Student: The target is UDP-4-amino-4,6-dideoxy-N-acetyl-beta-L-altrosamine N-acetyltransferase from Chromatiales.

Target sequence: MPLEPLTESDLELILPWRNAPAVRRAMLSHHEISLDEHRAWFARLQHDPSRRWYLFQDDTGTAQGVVYFTDIDTEQGSAFWGFYARPEAPSGTGLRILFAALNLAFTELGLHKLNGEVLADNQRSLHLHQKVGFSEEGRFREQHHDGAHRIDIVRLGLLASEWPEQCERLRARIVQLDELKS

Starting minibinder: SLTIEDYEDLFEDLTDGSKASPELIRAFEALLKRVKKFRKEVEGTESEENMKRIDKLIKEIEEVIEEMKRELS

The predicted pose of the binder on its target:
Amino acid sequence: MPLEPLTESDLELILPWRNAPAVRRAMLSHHEISLDEHRAWFARLQHDPSRRWYLFQDDTGTAQGVVYFTDIDTEQGSAFWGFYARPEAPSGTGLRILFAALNLAFTELGLHKLNGEVLADNQRSLHLHQKVGFSEEGRFREQHHDGAHRIDIVRLGLLASEWPEQCERLRARIVQLDELKS
Amino acid sequence: SLTIEDYEDLFEDLTDGSKASPELIRAFEALLKRVKKFRKEVEGTESEENMKRIDKLIKEIEEVIEEMKRELS
């Protein structure tokens, strides 16, 4: 399985990825975190059934990213999600992480709906969500303050009923990318 | 079979995130070969608009390859 539950031994490996400026901004955080803070957070995570975090490994077994689900609501069948990649991950890694994450969300987690929230100036993340089939559902004006500017938050959603068609399309795309690199 | 939209999407996916490397150059060269083959296969049956899109894509791939080769030299 390309996604495995995050373990305590992964925390030092992924800490530099978490602290990269773009990742901190995407996670609505301005400060670097220490390894001790990361471990304390992980300990709390172990007792929170509304949150699940995964390490993504590529076909060589190399860790290339992190996927997470938050606000998991089993009664409504919904969650929020996000991911971040190792900064120097090979091209196409983001698409593979997305594909693995969405499959896990709609099969193993059995969600009805997956929600994303993206800063309006994060064009790369907005484009990627739309590319994999998310629909824009709202825009929360000036919802986030990054210390200097107020920024809108864009809300996106993907339904379980929509994923099978997108899954087939994206699987074919990943095969094509693999063929180009082989 | 792939459409021009599929090839445009493959180009975007290859350009996402990575810095120049010999492996990435080879992947773009493989894509270029496939798009050129596709152009020959649909010449005469594809719309003029889509033929222009194919030609634009070929040029863009060639430019990326050239830039990466300069970066590594």

Tutor: Each effect rests on how a prediction model judges the interface, so structures and outcomes alike are computed, not measured.

Student: What does swapping the binder's serine 18 to alanine do?

Tutor: This loop serine lies against the target's Ser91 and hydrogen-bonds to the backbone of Ala89 and Ser91. The swap is predicted to improve binding and becomes the baseline. Alanine only grazes Ser91, but the binder's Leu10 and Leu14 gain contact with the target's Leu180 and Lys181, respectively. A smaller residue may let the first helix settle better.

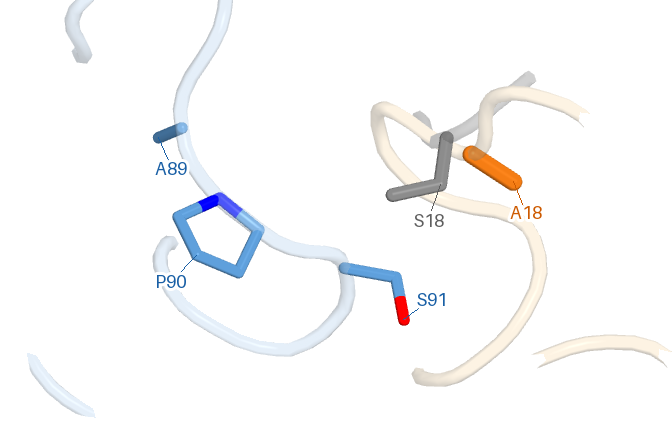
Serine 18 (gray) to alanine (orange), with the target's Ala89, Pro90 and Ser91 in blue. These views use one predicted model apiece and draw its polar contacts as dashes; the description keeps to bonds found in a majority of the models.

Student: And serine 73 to alanine?

Tutor: The binder's last residue has no lasting contact with the target. Predicted affinity is essentially unchanged, so serine stays. Alanine makes no steady contact either.

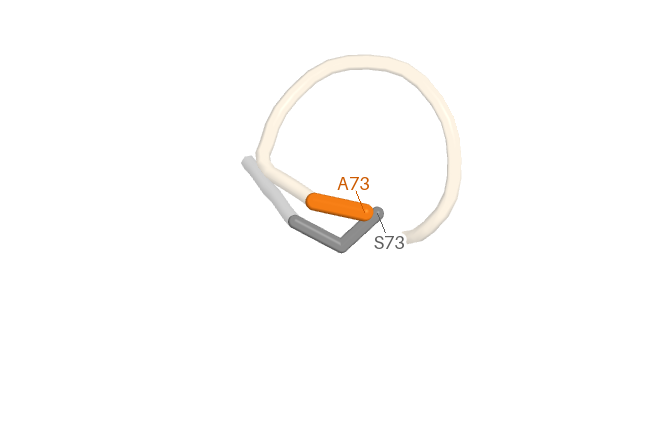
Serine 73 to alanine, with no target residue near enough to draw.

Student: What about alanine 18 to glutamine?

Tutor: Ala18 just brushes the target's Ser91. The variant underperforms the baseline in silico. Glutamine rests against the target's Pro90 and Ser91, but the binder's Leu14 loses its backbone hydrogen bond to Ser91. Extra bulk here probably displaces the neighboring backbone.

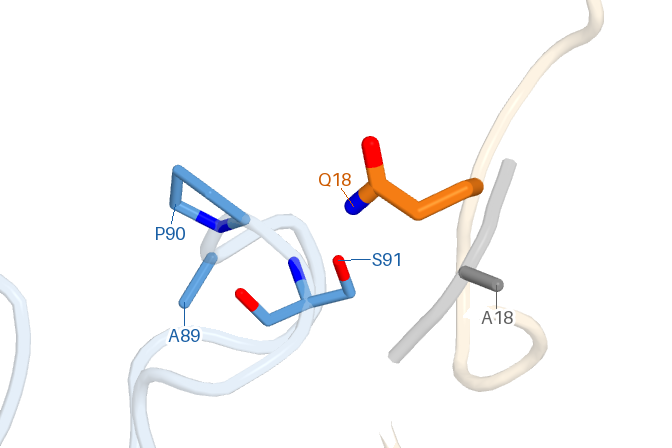
Alanine 18 to glutamine, beside the target's Ala89, Pro90 and Ser91.

Student: Leucine 24 to arginine?

Tutor: Leu24, in the second helix, lightly touches the target's Ser91. Predicted affinity is lower. Arginine finds no steady partner, though losing so faint a contact hardly explains the result.

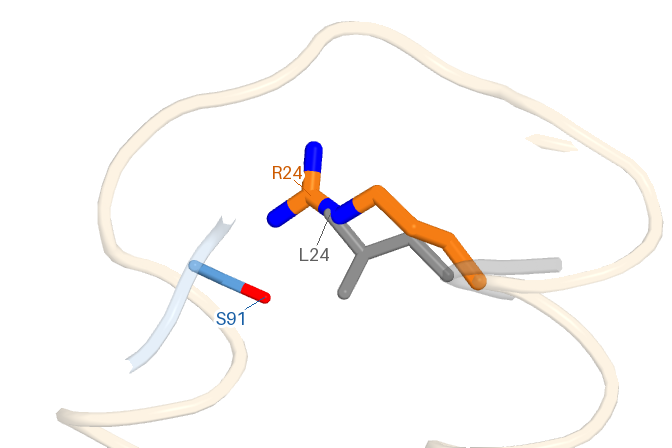
Leucine 24 to arginine, near the target's Ser91.

Student: How does leucine 14 to isoleucine fare?

Tutor: Leu14, in the first helix, sits against the target's Leu177 and Lys181, with its backbone bonded to Ser91. The swap is predicted to impair binding sharply. Isoleucine keeps the bond and Leu177 but trades Lys181 for Leu180, and the binder's Asp9 loses a salt bridge to the target's Lys131. Branching close to the backbone may shift the helix in this design.

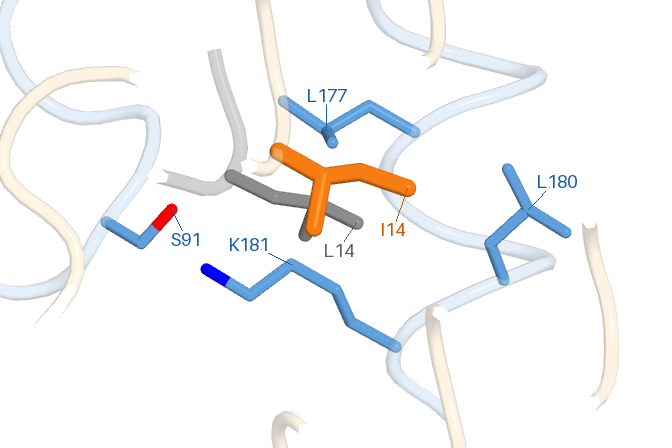
Leucine 14 to isoleucine, with the target's Ser91, Leu177, Leu180 and Lys181.

Student: Leucine 10 to tyrosine?

Tutor: Leu10 nestles against Gln176, Leu177 and Leu180 on a target helix. Predicted affinity is much lower. Tyrosine touches Arg173 and Gln176 but leaves both leucines, and the binder's Asp9 again loses its bridge to Lys131. The ring seems to fit this hydrophobic patch poorly.

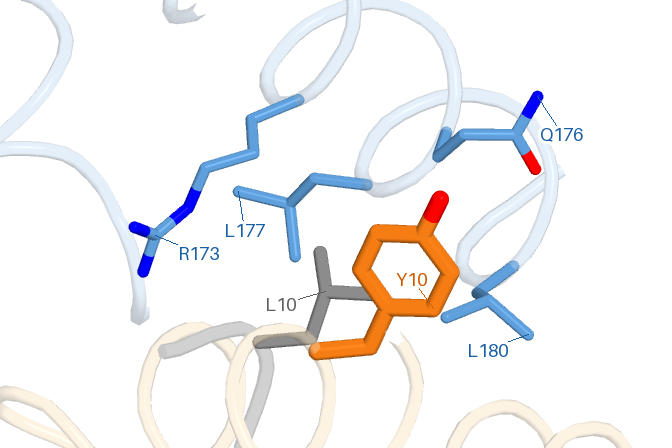
Leucine 10 to tyrosine, with the target's Arg173, Gln176, Leu177 and Leu180.

Student: What happens with alanine 30 to lysine?

Tutor: Ala30, in the second helix, scarcely reaches the target's Leu180. The variant outperforms in silico and becomes the baseline, keeping Ala18. Lysine lies along Leu180 and hydrogen-bonds to the backbone of the target's Ser182. Its length likely supplies both nonpolar contact and a polar tip within reach of backbone.

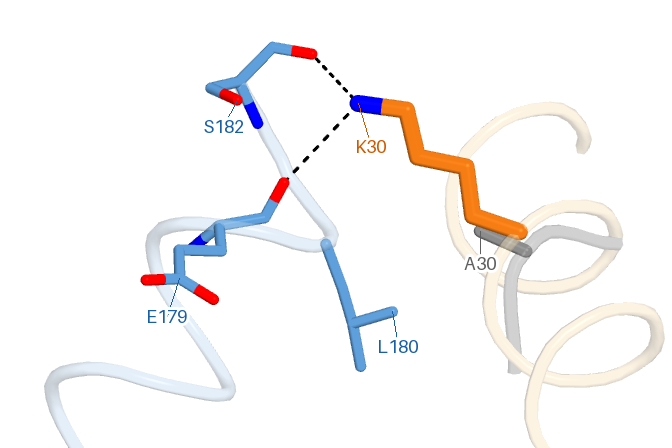
Alanine 30 to lysine, with the target's Glu179, Leu180 and Ser182.

Student: Glutamate 12 to leucine?

Tutor: Glu12 leans on the target's His127 and hydrogen-bonds to it. This is predicted to impair binding. Leucine holds no steady contact, and the binder's salt bridges rearrange, with Asp9 losing the target's Lys131. This spot appears to need a polar partner.

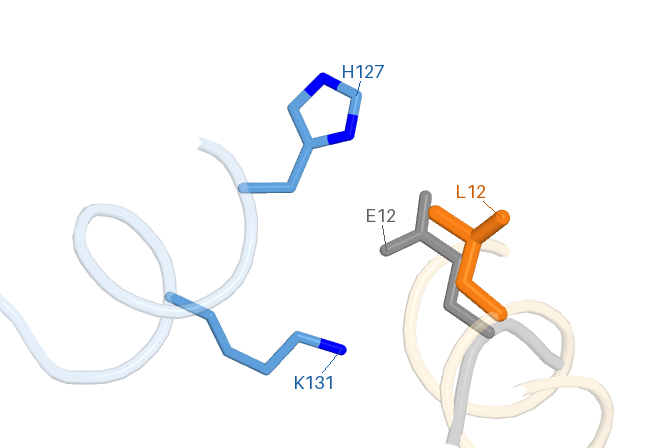
Glutamate 12 to leucine, near the target's His127 and Lys131.

Student: And leucine 14 to asparagine?

Tutor: Leu14 still contacts the target's Leu177 and Lys181 and bonds to Ser91 through its backbone. The variant underperforms by a wide margin in silico. No reliable binding arrangement emerges, so its contacts are unknown. A polar amide plausibly suits the surface of Leu177 poorly.

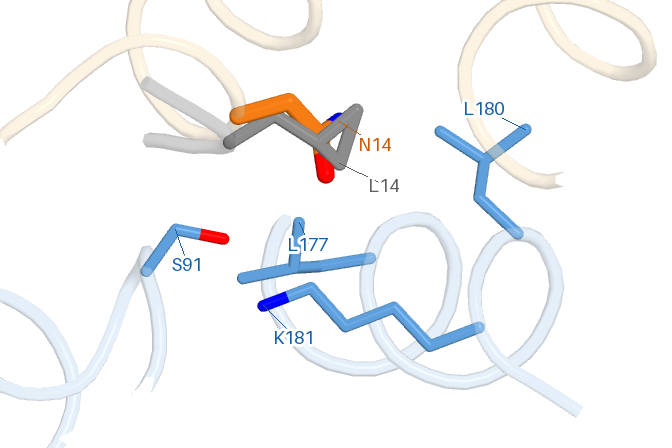
Leucine 14 to asparagine, with the target's Ser91, Leu177, Leu180 and Lys181.

Student: Leucine 14 to valine?

Tutor: Starting from those same leucine contacts, predicted affinity is far lower. Valine keeps the backbone bond to the target's Ser91 but loses Leu177 and Lys181, probably because it is too short.

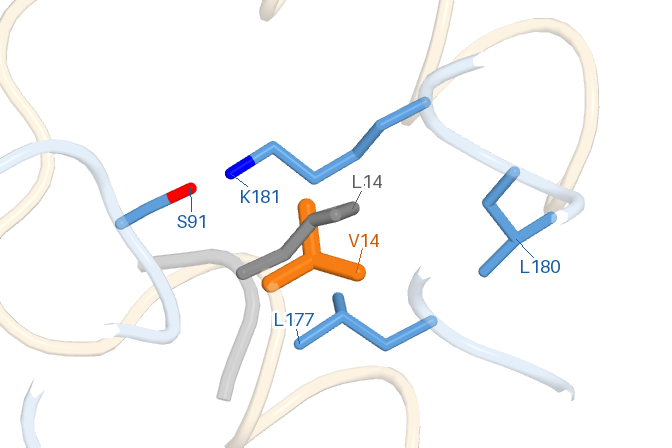
Leucine 14 to valine, with the target's Ser91, Leu177, Leu180 and Lys181.

Student: What about aspartate 13 to tryptophan?

Tutor: Asp13 forms a salt bridge with the target's Arg173, touches Leu95 and Leu177, and bonds backbone to backbone with Gly92. The swap is predicted to improve binding and joins Ala18 and Lys30 in the baseline. Tryptophan fits among the target's Leu95, Leu98, Leu128, Lys131, Val132, Arg173 and Leu177. Filling this largely hydrophobic pocket apparently outweighs the lost polar bonds.

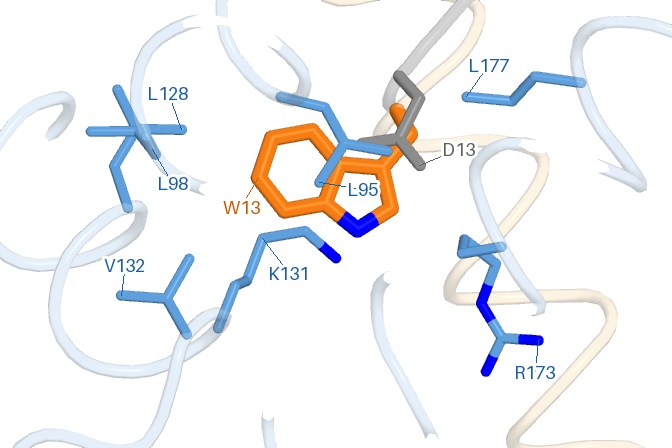
Aspartate 13 to tryptophan, among the target's Leu95, Leu98, Leu128, Lys131, Val132, Arg173 and Leu177.

Student: Glutamate 12 to aspartate?

Tutor: Glu12 now hydrogen-bonds to the target's His127 and pairs with Lys131. The variant performs comparably in silico, so glutamate stays. Aspartate preserves both interactions, suggesting that the acidic group matters more than its reach.

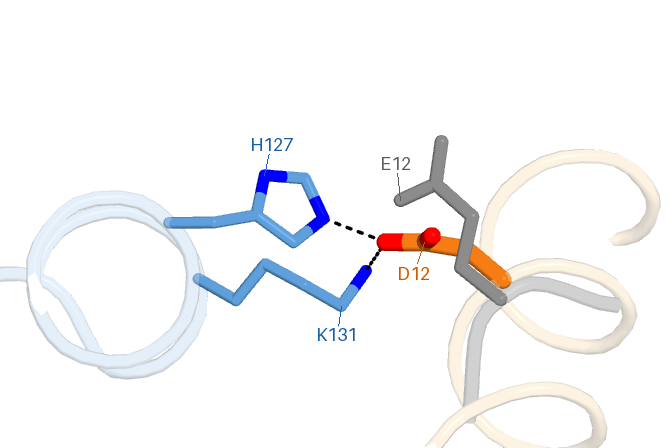
Glutamate 12 to aspartate, with the target's His127 and Lys131.

Student: Arginine 34 to lysine?

Tutor: Arg34, in the second helix, rests on the target's Leu180. Predicted affinity holds level, and arginine remains. Lysine makes the same contact, presumably because either side chain offers a long nonpolar stem.

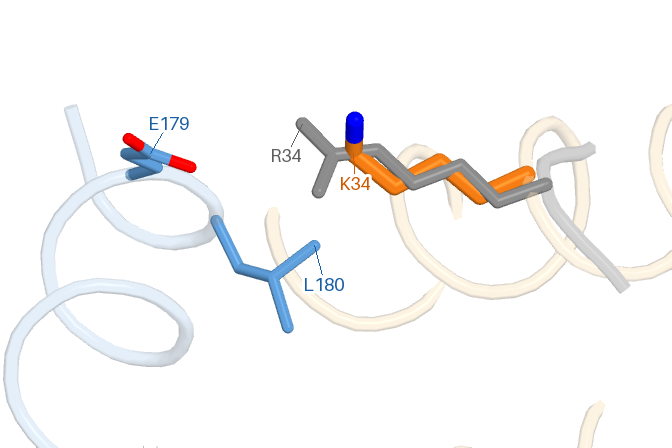
Arginine 34 to lysine, with the target's Glu179 and Leu180.

Student: How about tryptophan 13 to phenylalanine?

Tutor: Trp13 occupies the target's pocket, reaching Leu98, Leu128 and Val132. Predicted affinity is lower with this swap. Phenylalanine retains only Leu95, Lys131 and Leu177, so the smaller ring likely leaves the pocket underfilled.

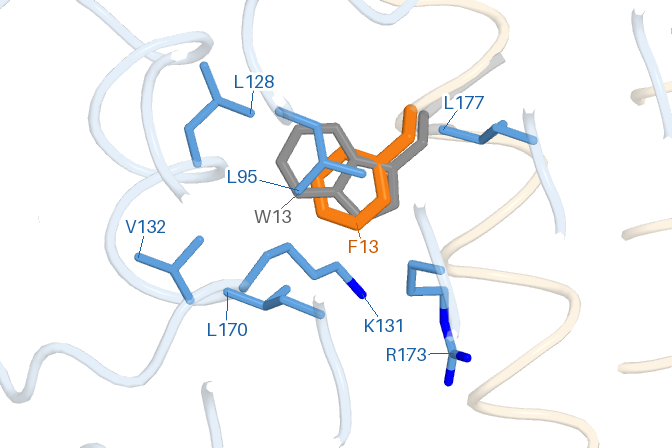
Tryptophan 13 to phenylalanine, among the target's Leu95, Leu128, Lys131, Val132, Leu170, Arg173 and Leu177.

Student: Aspartate 6 to tyrosine?

Tutor: Asp6, early in the first helix, forms a salt bridge with the target's Arg173. The variant underperforms in silico. Tyrosine lies against Arg173 and hydrogen-bonds to Gln176, which seemingly fails to replace the charge pairing.

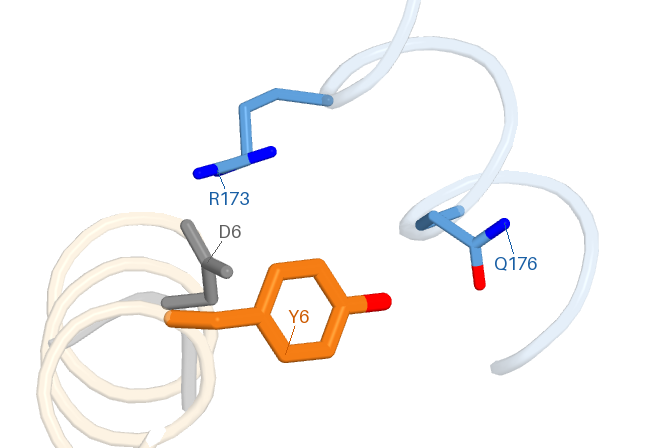
Aspartate 6 to tyrosine, with the target's Arg173 and Gln176.

Student: Glycine 17 to glutamate?

Tutor: This loop glycine skims the target's Ala89, Pro90 and Ser91. The swap is predicted to impair binding. Glutamate hydrogen-bonds to the target's Ser91 and Gly92 backbone and pairs with Lys181. However, the binder's Asp9 and Glu12 lose their bridges to Lys131, even as Asp16 gains one, and Leu14 loses its bond to Ser91. Accommodating a side chain may disturb the first helix's position.

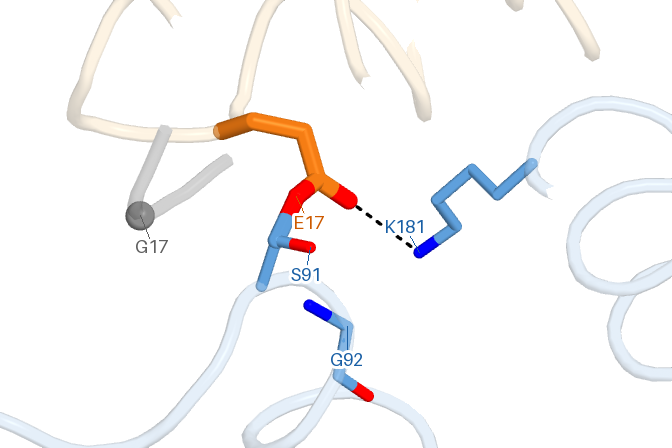
Glycine 17 to glutamate, with the target's Ser91, Gly92 and Lys181.

Student: Lysine 30 to histidine?

Tutor: Lys30 touches the target's Leu180 and bonds to the Ser182 backbone. Predicted affinity is about the same, so lysine stays. Histidine also covers Leu180 and bonds to that residue's backbone instead, apparently an equivalent arrangement.

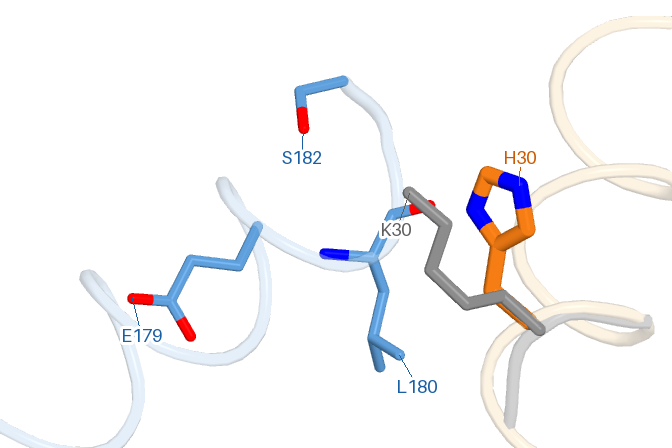
Lysine 30 to histidine, with the target's Glu179, Leu180 and Ser182.

Student: And leucine 14 to isoleucine on the current baseline?

Tutor: Leu14 now touches the target's Leu177 and keeps its backbone bond to Ser91. The variant matches the baseline in silico, and leucine is retained. Isoleucine preserves both contacts, and the binder's Asp9 keeps its bridge to Lys131. The earlier large penalty therefore depends on context. Trp13 may steady the interface, but Lys30 is also new since then, so neither can take sole credit.

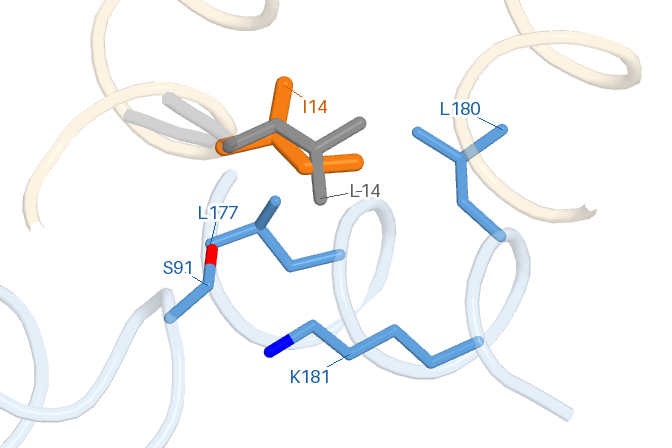
Leucine 14 to isoleucine on the current baseline, with the target's Ser91, Leu177, Leu180 and Lys181.

Student: Which design comes out best overall?

Tutor: The one combining serine 18 to alanine, alanine 30 to lysine and aspartate 13 to tryptophan. Its predicted affinity is far higher than the start's, and its interface is modelled with confidence.

Final sequence: SLTIEDYEDLFEWLTDGAKASPELIRAFEKLLKRVKKFRKEVEGTESEENMKRIDKLIKEIEEVIEEMKRELS

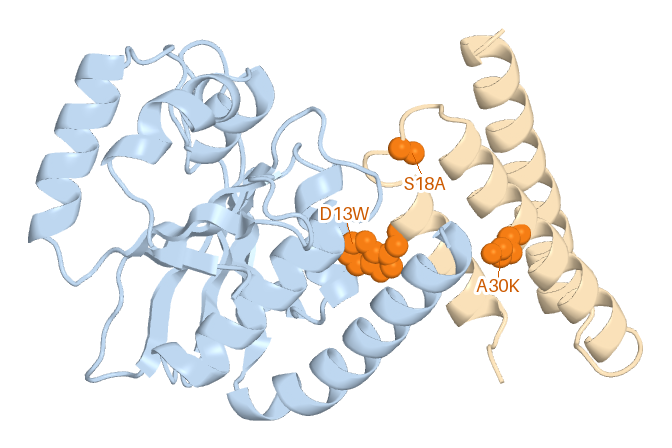
The final complex, with the target pale blue, the binder pale orange and side chains that differ from the start as orange spheres.

Student: So what does this target want from a binder?

Tutor: The predictions favor a hydrophobic center with polar edges. Tryptophan at binder position 13 fills the pocket lined by the target's Leu95, Leu98, Leu128 and Val132, while leucines at 10 and 14 cover the target's Leu177. Acidic residues at binder positions 6, 9, 12 and 16 meet the target's Arg173, Lys131, His127 and Arg124, though the swaps probe only 6 and 12.

On the binder's second helix, Ala27, Leu31 and Arg34 surround the target's Leu180, and position 30 favors lysine or histidine, which can both touch it and bond to nearby backbone. Beside the target's Ser91, the predictions favor keeping the binder's loop small, with Gly17 and Ala18.

They disfavor long side chains in that loop, a smaller ring at 13, tyrosine at 10, arginine at 24, and losing the acid at 6 or 12. At 14, short or polar replacements fare poorly where tried, and isoleucine is tolerated only in the later design.